# Reshaping a minibinder against a Maricaulaceae regulator

The starting design is a helical, 91-residue minibinder whose third helix lies across the target, a putative transcription regulator from Maricaulaceae, possibly just one domain of it. All structures and binding outcomes here are computed by a model, not measured.

Target: MSASAPNTPDLATLDDQLCFAIYSANTAINRMYRPYLSKLGLTYPQYIALLALWETDDVTVGALGKRLYLDTNTLTPLLKRLEGMGHLTRTRDPRDERVVRIRLTDQGRALKAQATDALACVHAMASEGDVDLKPWIEALNHLREQALKKAQCADK

Starting design: SSKEIKKQIKAAAREFEEAFKKGASVKELRSLLRNLFNLVKKYAKSGGKIFGALFLLQKFTFLLQIASDADEFEDEEFDEEEEELEELAAQ

Backbone model:
């Protein structure tokens, strides 16, 4: 970790440090997950989608896209690949053929335990040391909310 | 100039997005992403501040992974270029 000079911080410099910290942390985390996800036959976006479904199964494509901050055009090919792998089904809602519902298969549900086992090392490293991850998660969620509000103001 | 390179980055980004939406092949998307990495590297060397462009590269790497199977492309393909950009950004 590089320590910044605290005696004359300026806002532009702090913004630059934050942006680079987020970028580099995301890069490092993705590289850390990569060998374990590859053994599961998953790409990182596939894993993220499965994480959401393991938490809440039987959702519409629209609801899942909202949770993942992905539009339908991005999410649909991702879900088609997961369906082709046998982890989920995509079915049209009998009440409205324009709505597609996503449900885990037995294979997709069972994959959660396999992923937990395979990623145990990664998750142990994430909780290593004295750092509690909850404040970091809260700060990142707050940052996301602030960025979304700023985008809405720019649209006015 | 750095302003011209920034304009080229925006155009390359639009090209990638259009290709992705049209269902372009993984090979085509990879080529477009590599071109985008080269433009961002050029921008950094011209004195441009590349932090926004780094997030754009992360977004498109994510989209490439969406278009790919796990065994279709080596995940390490852009590691060296990312490391070079990180060094340039840290200066």
């Amino acid at each position: 970790m590089s320590a910044s000079a605290p005696n004359t911080p300026d806002l532009a410099t702090l913004d630059d440090q934050l942006c680079f910290a987020i970028y580099s942390a995301n890069t490092a985390i993705n590289r850390m997950y990569r060998p374990y996800l590859s053994k599961l036959g998953l790409t990182y976006p596939q894993y993220i989608a499965l994480l959401a479904l393991w938490e809440t199964d039987d959702v519409t494509v629209g609801a899942l896209g909202k949770r993942l901050y992905l539009d339908t055009n991005t999410l649909t090919p991702l879900l088609k690949r997961l369906e082709g792998m046998g982890h989920l089904t995509r079915t049209r809602d009998p009440r409205d053929e324009r709505v597609v519902r996503i449900r885990l298969t037995d294979q997709g549900r069972a994959l959660k335990a396999q992923a937990t086992d395979a990623l145990a090392c990664v998750h142990a490293m994430a909780s290593e040391g004295d750092v509690d991850l909850k404040p970091w998660i809260e700060a990142l969620n707050h940052l996301r909310e602030q960025a979304l509000k700023k985008a809405q103001c720019a649209d006015k | 100039s750095s302003k011209e390179i920034k304009k080229q980055i925006k155009a390359a980004a639009r090209e990638f997005e259009e290709a992705f939406k049209k269902g372009a092949s993984v090979k085509e998307l990879r080529s477009l992403l590599r071109n985008l990495f080269n433009l961002v590297k050029k921008y950094a060397k011209s004195g441009g501040k590349i932090f926004g462009a780094l997030f754009l590269l992360q977004k498109f790497t994510f989209l490439l992974q969406i278009a790919s199977d796990a065994d279709e492309f080596e995940d390490e393909e852009f590691d060296e270029e990312e490391e070079e950009l990180e060094e340039l950004a840290a200066q």

Binder helix 3 runs from the target's Cys19 and Tyr23 to its Pro45 and Pro77. Acidic binder residues face the target's Asp16-distant arginines, Arg31, Arg34 and Arg81, while binder Lys49 pairs with target Asp16. Each mutant is built on the current lead, the best design so far, and compared with it.

## K21Y + L57I

Q: What do these substitutions in helices 1 and 3 do?

A: The mutant is predicted to bind better. Lys21 had no steady contact, whereas Tyr21 rests against the target's Asn73 and hydrogen-bonds to its Thr74. Position 57 stays off the target. Tyrosine's added reach plausibly helps, though neither substitution is isolated. Both carry forward.

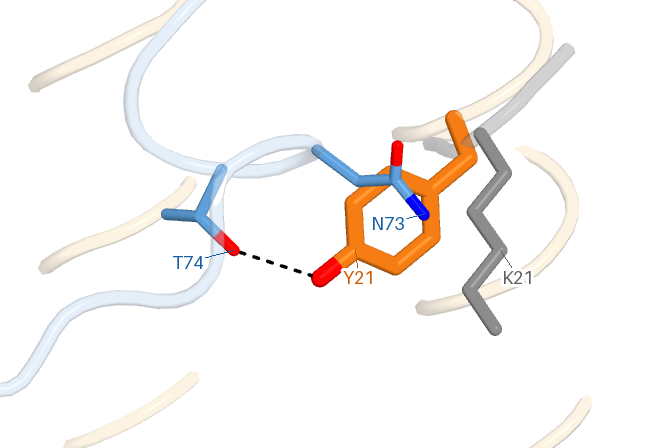
K21Y beside target Asn73 and Thr74, with the old side chain gray, the new orange and the target's residues blue. Each close-up shows one of several predicted models, with close polar atoms joined by dashes; the description keeps to bonds found in a majority of the models.

## D69G + A89M

Q: How do loop glycine and helix 4 methionine fare?

A: Computed binding is about unchanged, so the current lead stays. Gly69 gives up aspartate's salt bridge to target Arg81, suggesting that pairing is dispensable. Met89 meets target Phe20, as alanine did.

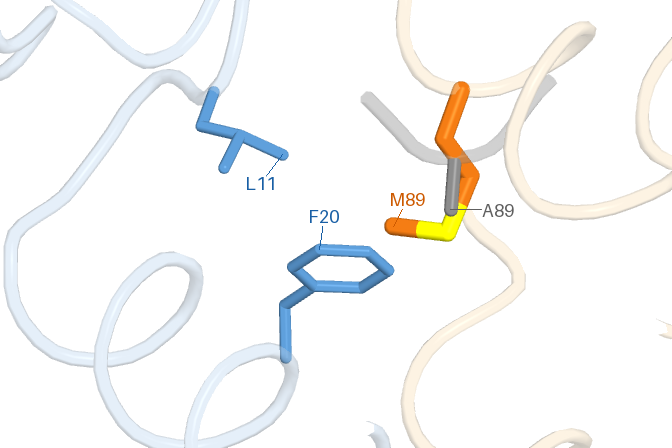
A89M with target Leu11 and Phe20.

## F20Y + E76Y + E83N

Q: What about substitutions across helices 1 and 4?

A: Predicted binding holds level, and none is kept. Binder Tyr20 loosens phenylalanine's contact with target Pro77, while Tyr76 sits more firmly against target Arg34. Asn83 trades a salt bridge to target Arg31 for a hydrogen bond. Gains and losses may cancel.

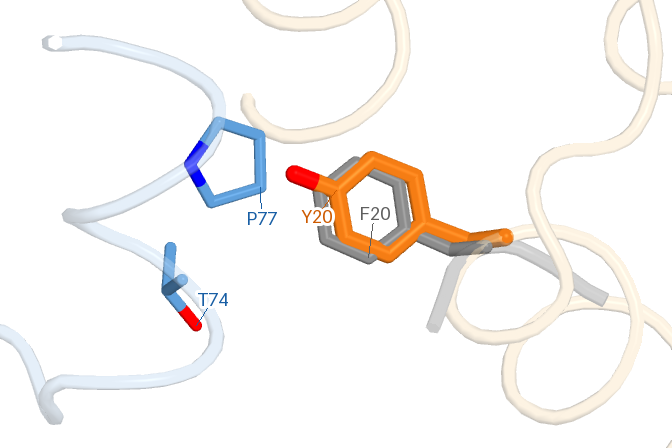
F20Y with target Thr74 and Pro77.

## Q65V + E74N

Q: What follows from shortening these helix 3 and loop residues?

A: Computed binding goes down. Val65 still touches target Pro45 but loses glutamine's backbone hydrogen bond with target Thr43. Asn74 loses glutamate's hydrogen bond to target Ser38. Either polar loss could be responsible.

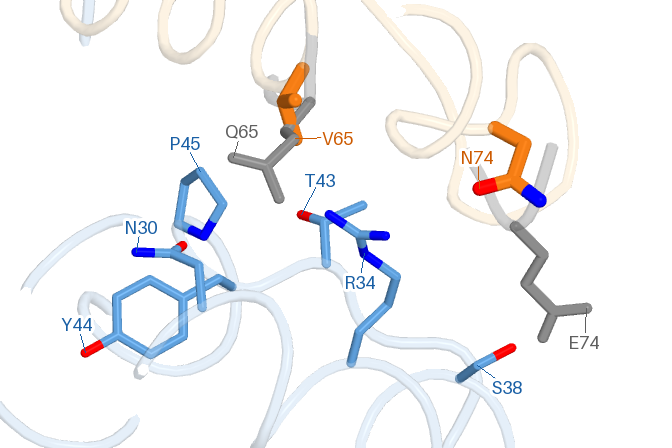
Q65V + E74N with target Asn30, Arg34, Ser38, Thr43, Tyr44 and Pro45.

## Y21N + F55H

Q: And more polar residues in helices 1 and 3?

A: The mutant is comparable by the score and is not adopted. Asn21 only grazes target Asn73, His55 loses phenylalanine's contact with target Cys19 and Ile22, and binder Gln58 sheds hydrogen bonds. The contacts do not explain this tolerance.

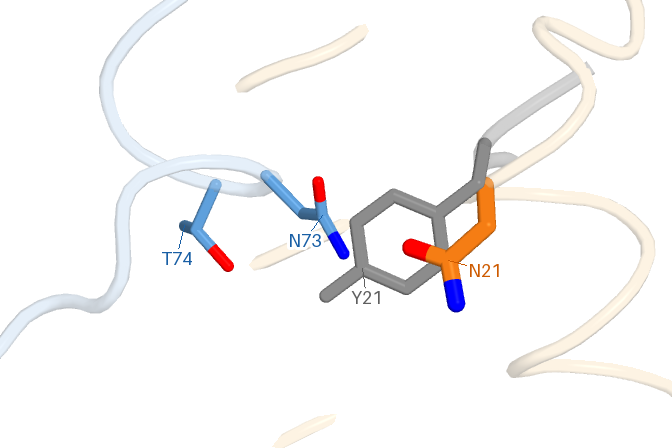
Y21N with target Asn73 and Thr74.

## L54H + F62M + E74K

Q: How does altering helix 3 and reversing a loop charge turn out?

A: Predicted binding is far weaker, with no reliable bound arrangement. Previously, Leu54 lay against target Tyr23, Phe62 against target Pro45 and Leu70, and Glu74 against target Ser38. Disturbed hydrophobic packing is a plausible cause, but the substitutions cannot be separated.

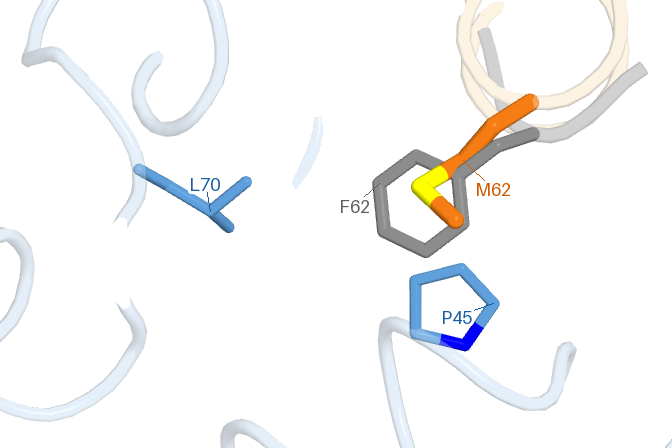
F62M with target Pro45 and Leu70.

## F51Y + Q58Y + A70E

Q: What happens with helix 3 tyrosines and a loop glutamate?

A: The mutant is predicted to bind worse. Tyr58 still contacts the target's Tyr23 and Asn26 but lacks glutamine's hydrogen bonds to Asn26, Thr27 and the Tyr23 backbone. Binder Lys49 also loses its salt bridge. New hydrogen bonds, from Tyr51 to target Asp16 and Glu70 to target Ser38, apparently cannot compensate.

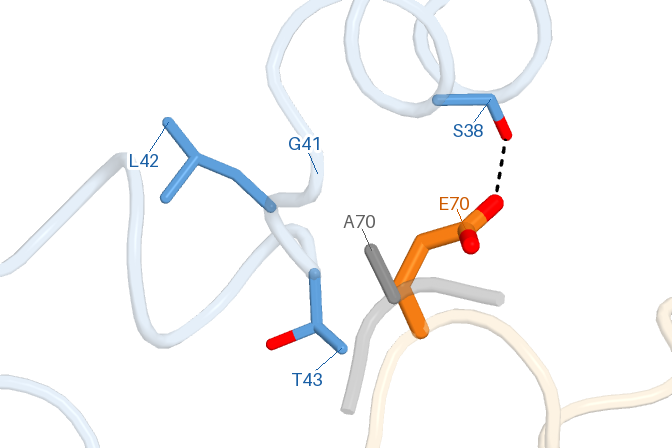
A70E with target Ser38, Gly41, Leu42 and Thr43.

## F20Y + L63P

Q: What of tyrosine in helix 1 with proline in helix 3?

A: Computed binding falls sharply, and the model finds no convincing placement. Binder Phe20 had touched target Pro77, while Leu63 only brushed target Thr74. Because F20Y appeared in a tolerated mutant, suspicion falls on proline, which tends to break helices.

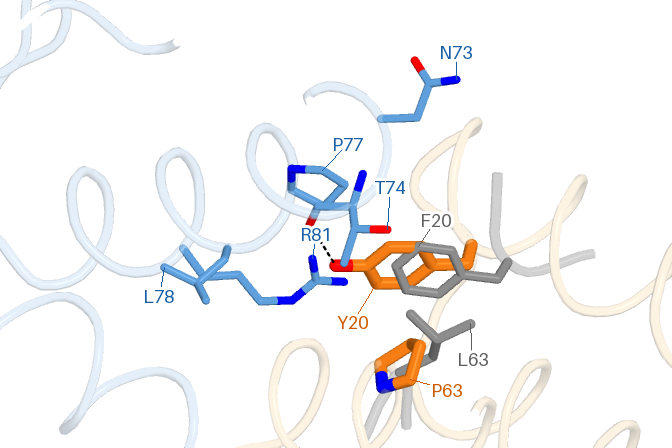
F20Y + L63P with target Asn73, Thr74, Pro77, Leu78 and Arg81.

## S2A + D69T

Q: How do helix 1 alanine and loop threonine compare?

A: Predicted binding is similar, so the current lead stands. Binder position 2 makes no steady contact either way. Thr69 leans on target Arg81 without a salt bridge, again suggesting that the charge is optional.

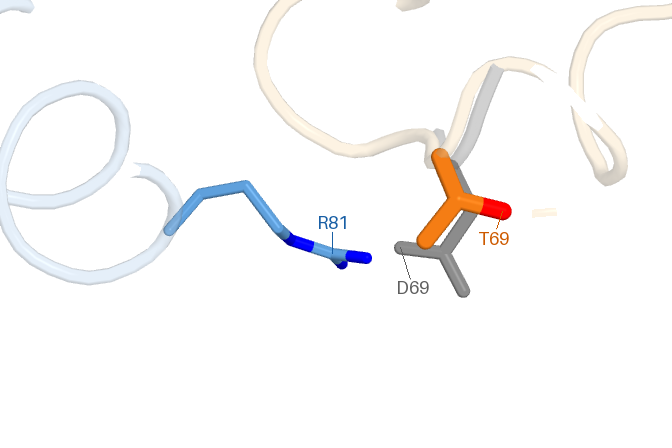
D69T with target Arg81.

## Y21F + F62E

Q: What if helix 1 loses a hydroxyl and helix 3 gains an acid?

A: The mutant is inferior by the score. Phe21 keeps target Asn73 but cannot hydrogen-bond to target Thr74. Glu62 keeps target Pro45 but loses target Leu70. Since replacing Tyr21 was tolerated earlier, charge against this hydrophobic patch seems the likelier problem.

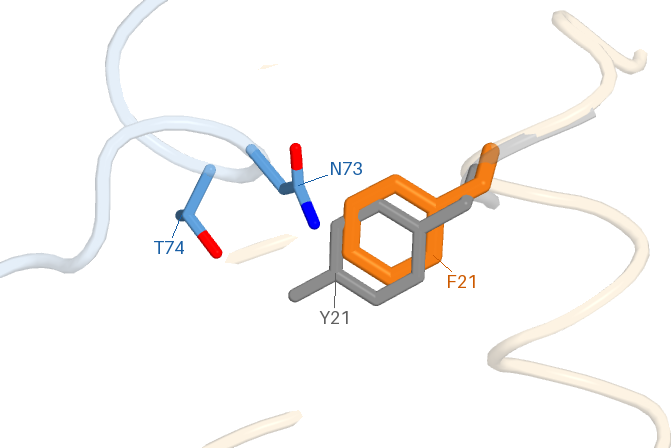
Y21F with target Asn73 and Thr74.

## F55L + E86Q

Q: What do these helix 3 and helix 4 substitutions bring?

A: Computed binding barely moves, and neither is retained. Leu55 covers the target's Cys19 and Ile22, as phenylalanine did, and adds Tyr23. Gln86 preserves glutamate's contacts with target Phe20 and Tyr23. Neither the ring nor the charge appears essential.

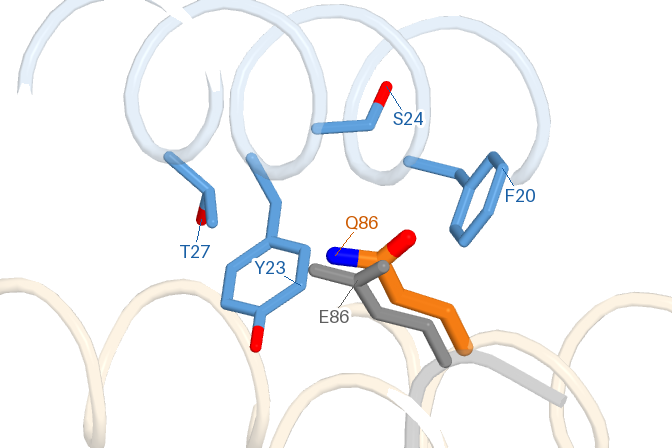
E86Q with target Phe20, Tyr23, Ser24 and Thr27.

## K49I + E82Y

Q: What comes of removing loop and helix 4 charges?

A: Predicted binding is weaker. Ile49 abandons lysine's salt bridge to target Asp16, and Tyr82 contacts target Tyr23 instead of pairing with target Arg31. Binder Glu83 loses that arginine too. Lost charge pairing probably outweighs the new aromatic contact.

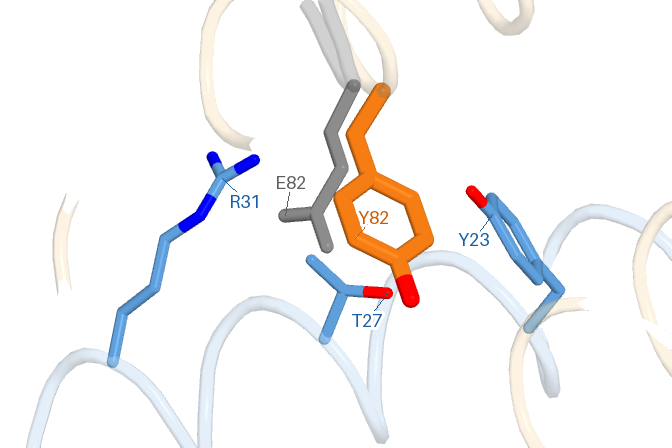
E82Y with target Tyr23, Thr27 and Arg31.

## D69T + A70P + E83D

Q: How does reworking the loop and shortening a helix 4 acid fare?

A: The mutant is superior by the score, and all its substitutions join the current lead. Pro70 extends alanine's contact with the target's Gly41 and Leu42 to Ser38 and Thr43. Thr69 gives up the salt bridge to target Arg81, while Asp83 keeps the one to target Arg31. Proline may steady the loop against the target, though no mutant isolates it.

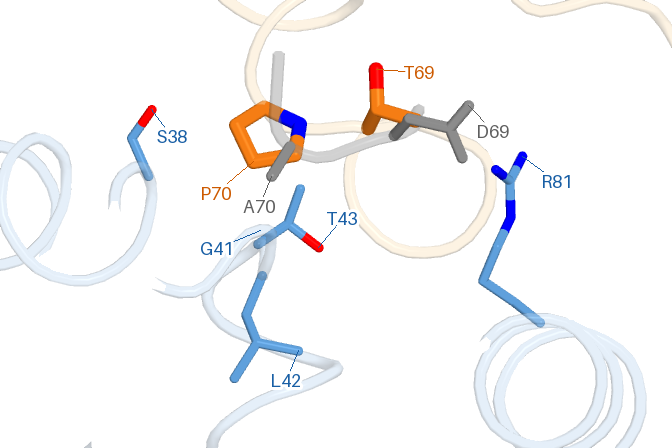
A70P + D69T with target Ser38, Gly41, Leu42, Thr43 and Arg81.

## F51Y + E86T + A90V

Q: What about substitutions in helices 3 and 4 around target Phe20?

A: Computed binding stays about even, leaving the current lead in place. Tyr51 loses target Cys19 and Thr86 loses target Tyr23, but both, like Val90, still touch target Phe20. This patch seems to accept varied side chains.

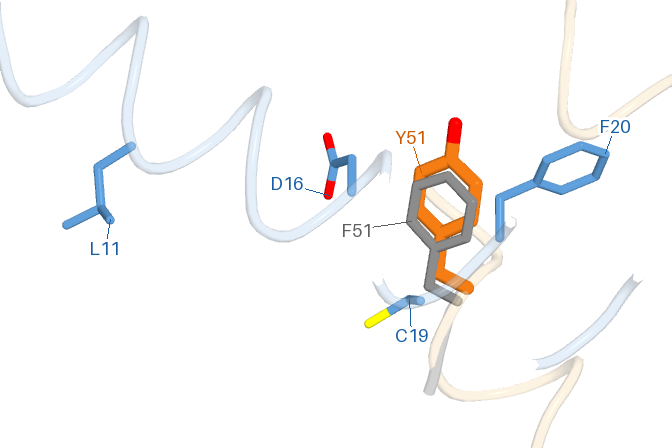
F51Y with target Leu11, Asp16, Cys19 and Phe20.

## L54F + D79N + A89E

Q: What follows from enlarging a helix 3 residue and shifting helix 4 charges?

A: This mutant is predicted to bind worse. Asn79 has only hydrogen bonds where aspartate formed salt bridges with target Arg31 and Arg34, a plausible cost. Phe54 adds target Phe20 to leucine's Tyr23 contact, and Glu89 places charge against that same phenylalanine, so either may contribute.

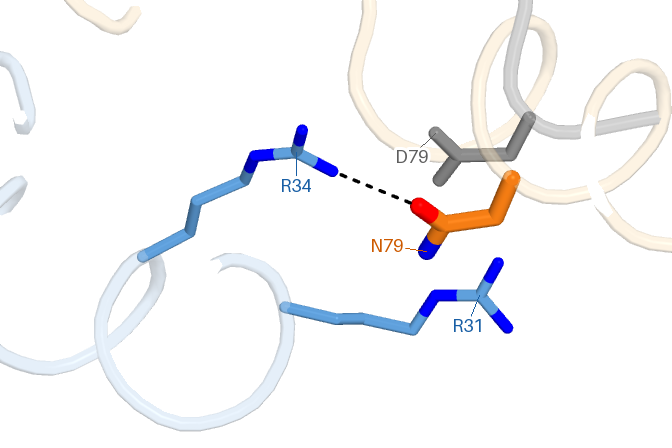
D79N with target Arg31 and Arg34.

## E82W + E87S

Q: What happens when these helix 4 glutamates are replaced?

A: Computed binding goes down. Trp82, like tyrosine before it, exchanges the salt bridge to target Arg31 for contact with target Tyr23. Position 87 has no steady contact either way, which points toward the lost acid at 82.

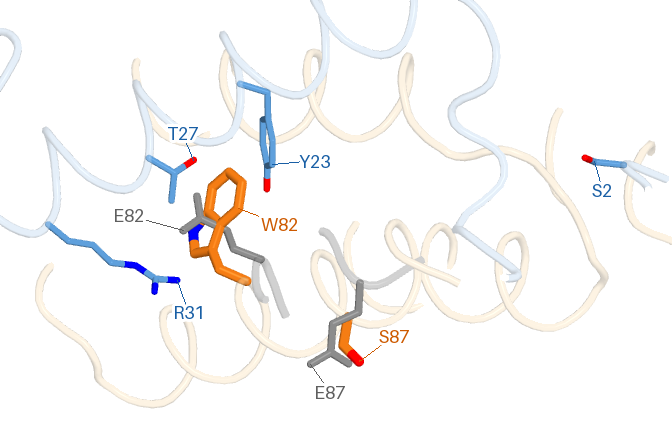
E82W + E87S with target Ser2, Tyr23, Thr27 and Arg31.

## F20L + F62W

Q: How does resizing hydrophobic residues in helices 1 and 3 turn out?

A: Predicted binding is much weaker. Binder Leu20 still meets target Pro77, and Trp62 still meets target Pro45 and Leu70, although Tyr21 loses its hydrogen bond to target Thr74. These contacts hardly explain so large a drop; tryptophan may fit poorly.

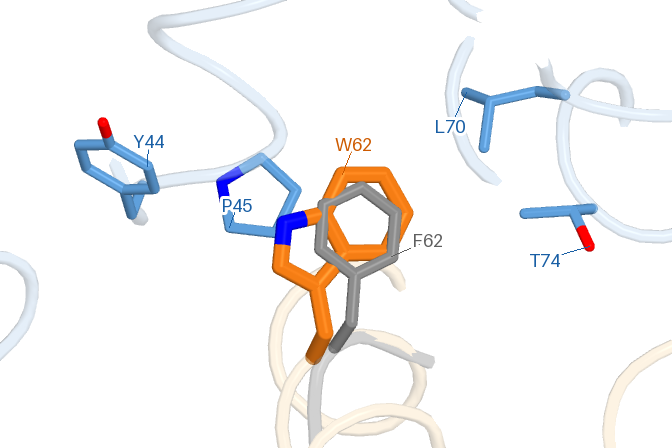
F62W with target Tyr44, Pro45, Leu70 and Thr74.

## What this target wants from a binder

The best design carries K21Y + L57I + D69T + A70P + E83D. It is predicted to bind far better than the start, with a confidently modelled interface.

Final design: SSKEIKKQIKAAAREFEEAFYKGASVKELRSLLRNLFNLVKKYAKSGGKIFGALFLIQKFTFLLQIASTPDEFEDEEFDEEEDELEELAAQ

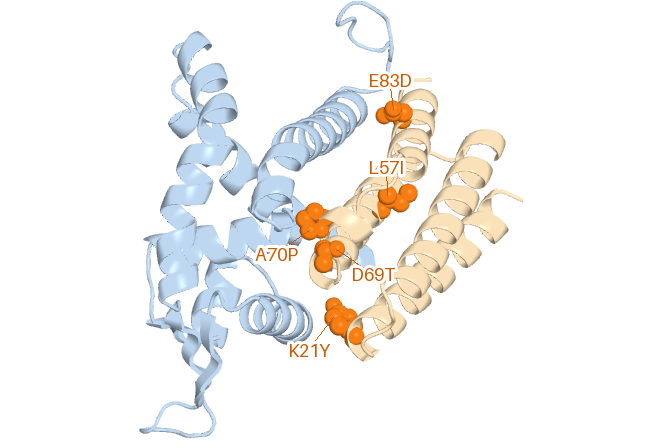
The final complex, target pale blue and binder pale orange, with side chains that differ from the start as orange spheres.

The predictions favor a hydrophobic face on binder helix 3: Leu54 against target Tyr23, and Phe62 and Ile66 around target Pro45. Every mutant replacing Phe62 fares worse, though always alongside other substitutions. Gln58 and Gln65 supply hydrogen bonds beside this face.

They also favor complementary charges, with binder Lys49 opposite target Asp16 and acids at 79 and 82 facing target Arg31. Binder Tyr21 near target Thr74 and Pro70 against the target's Gly41–Thr43 loop accompany the predicted gains. Binder positions 55, 69 and 86 appear more forgiving.

The predictions argue against proline within helix 3, aromatics at 58 or 82, and trading away the helix 4 salt bridges for extra packing.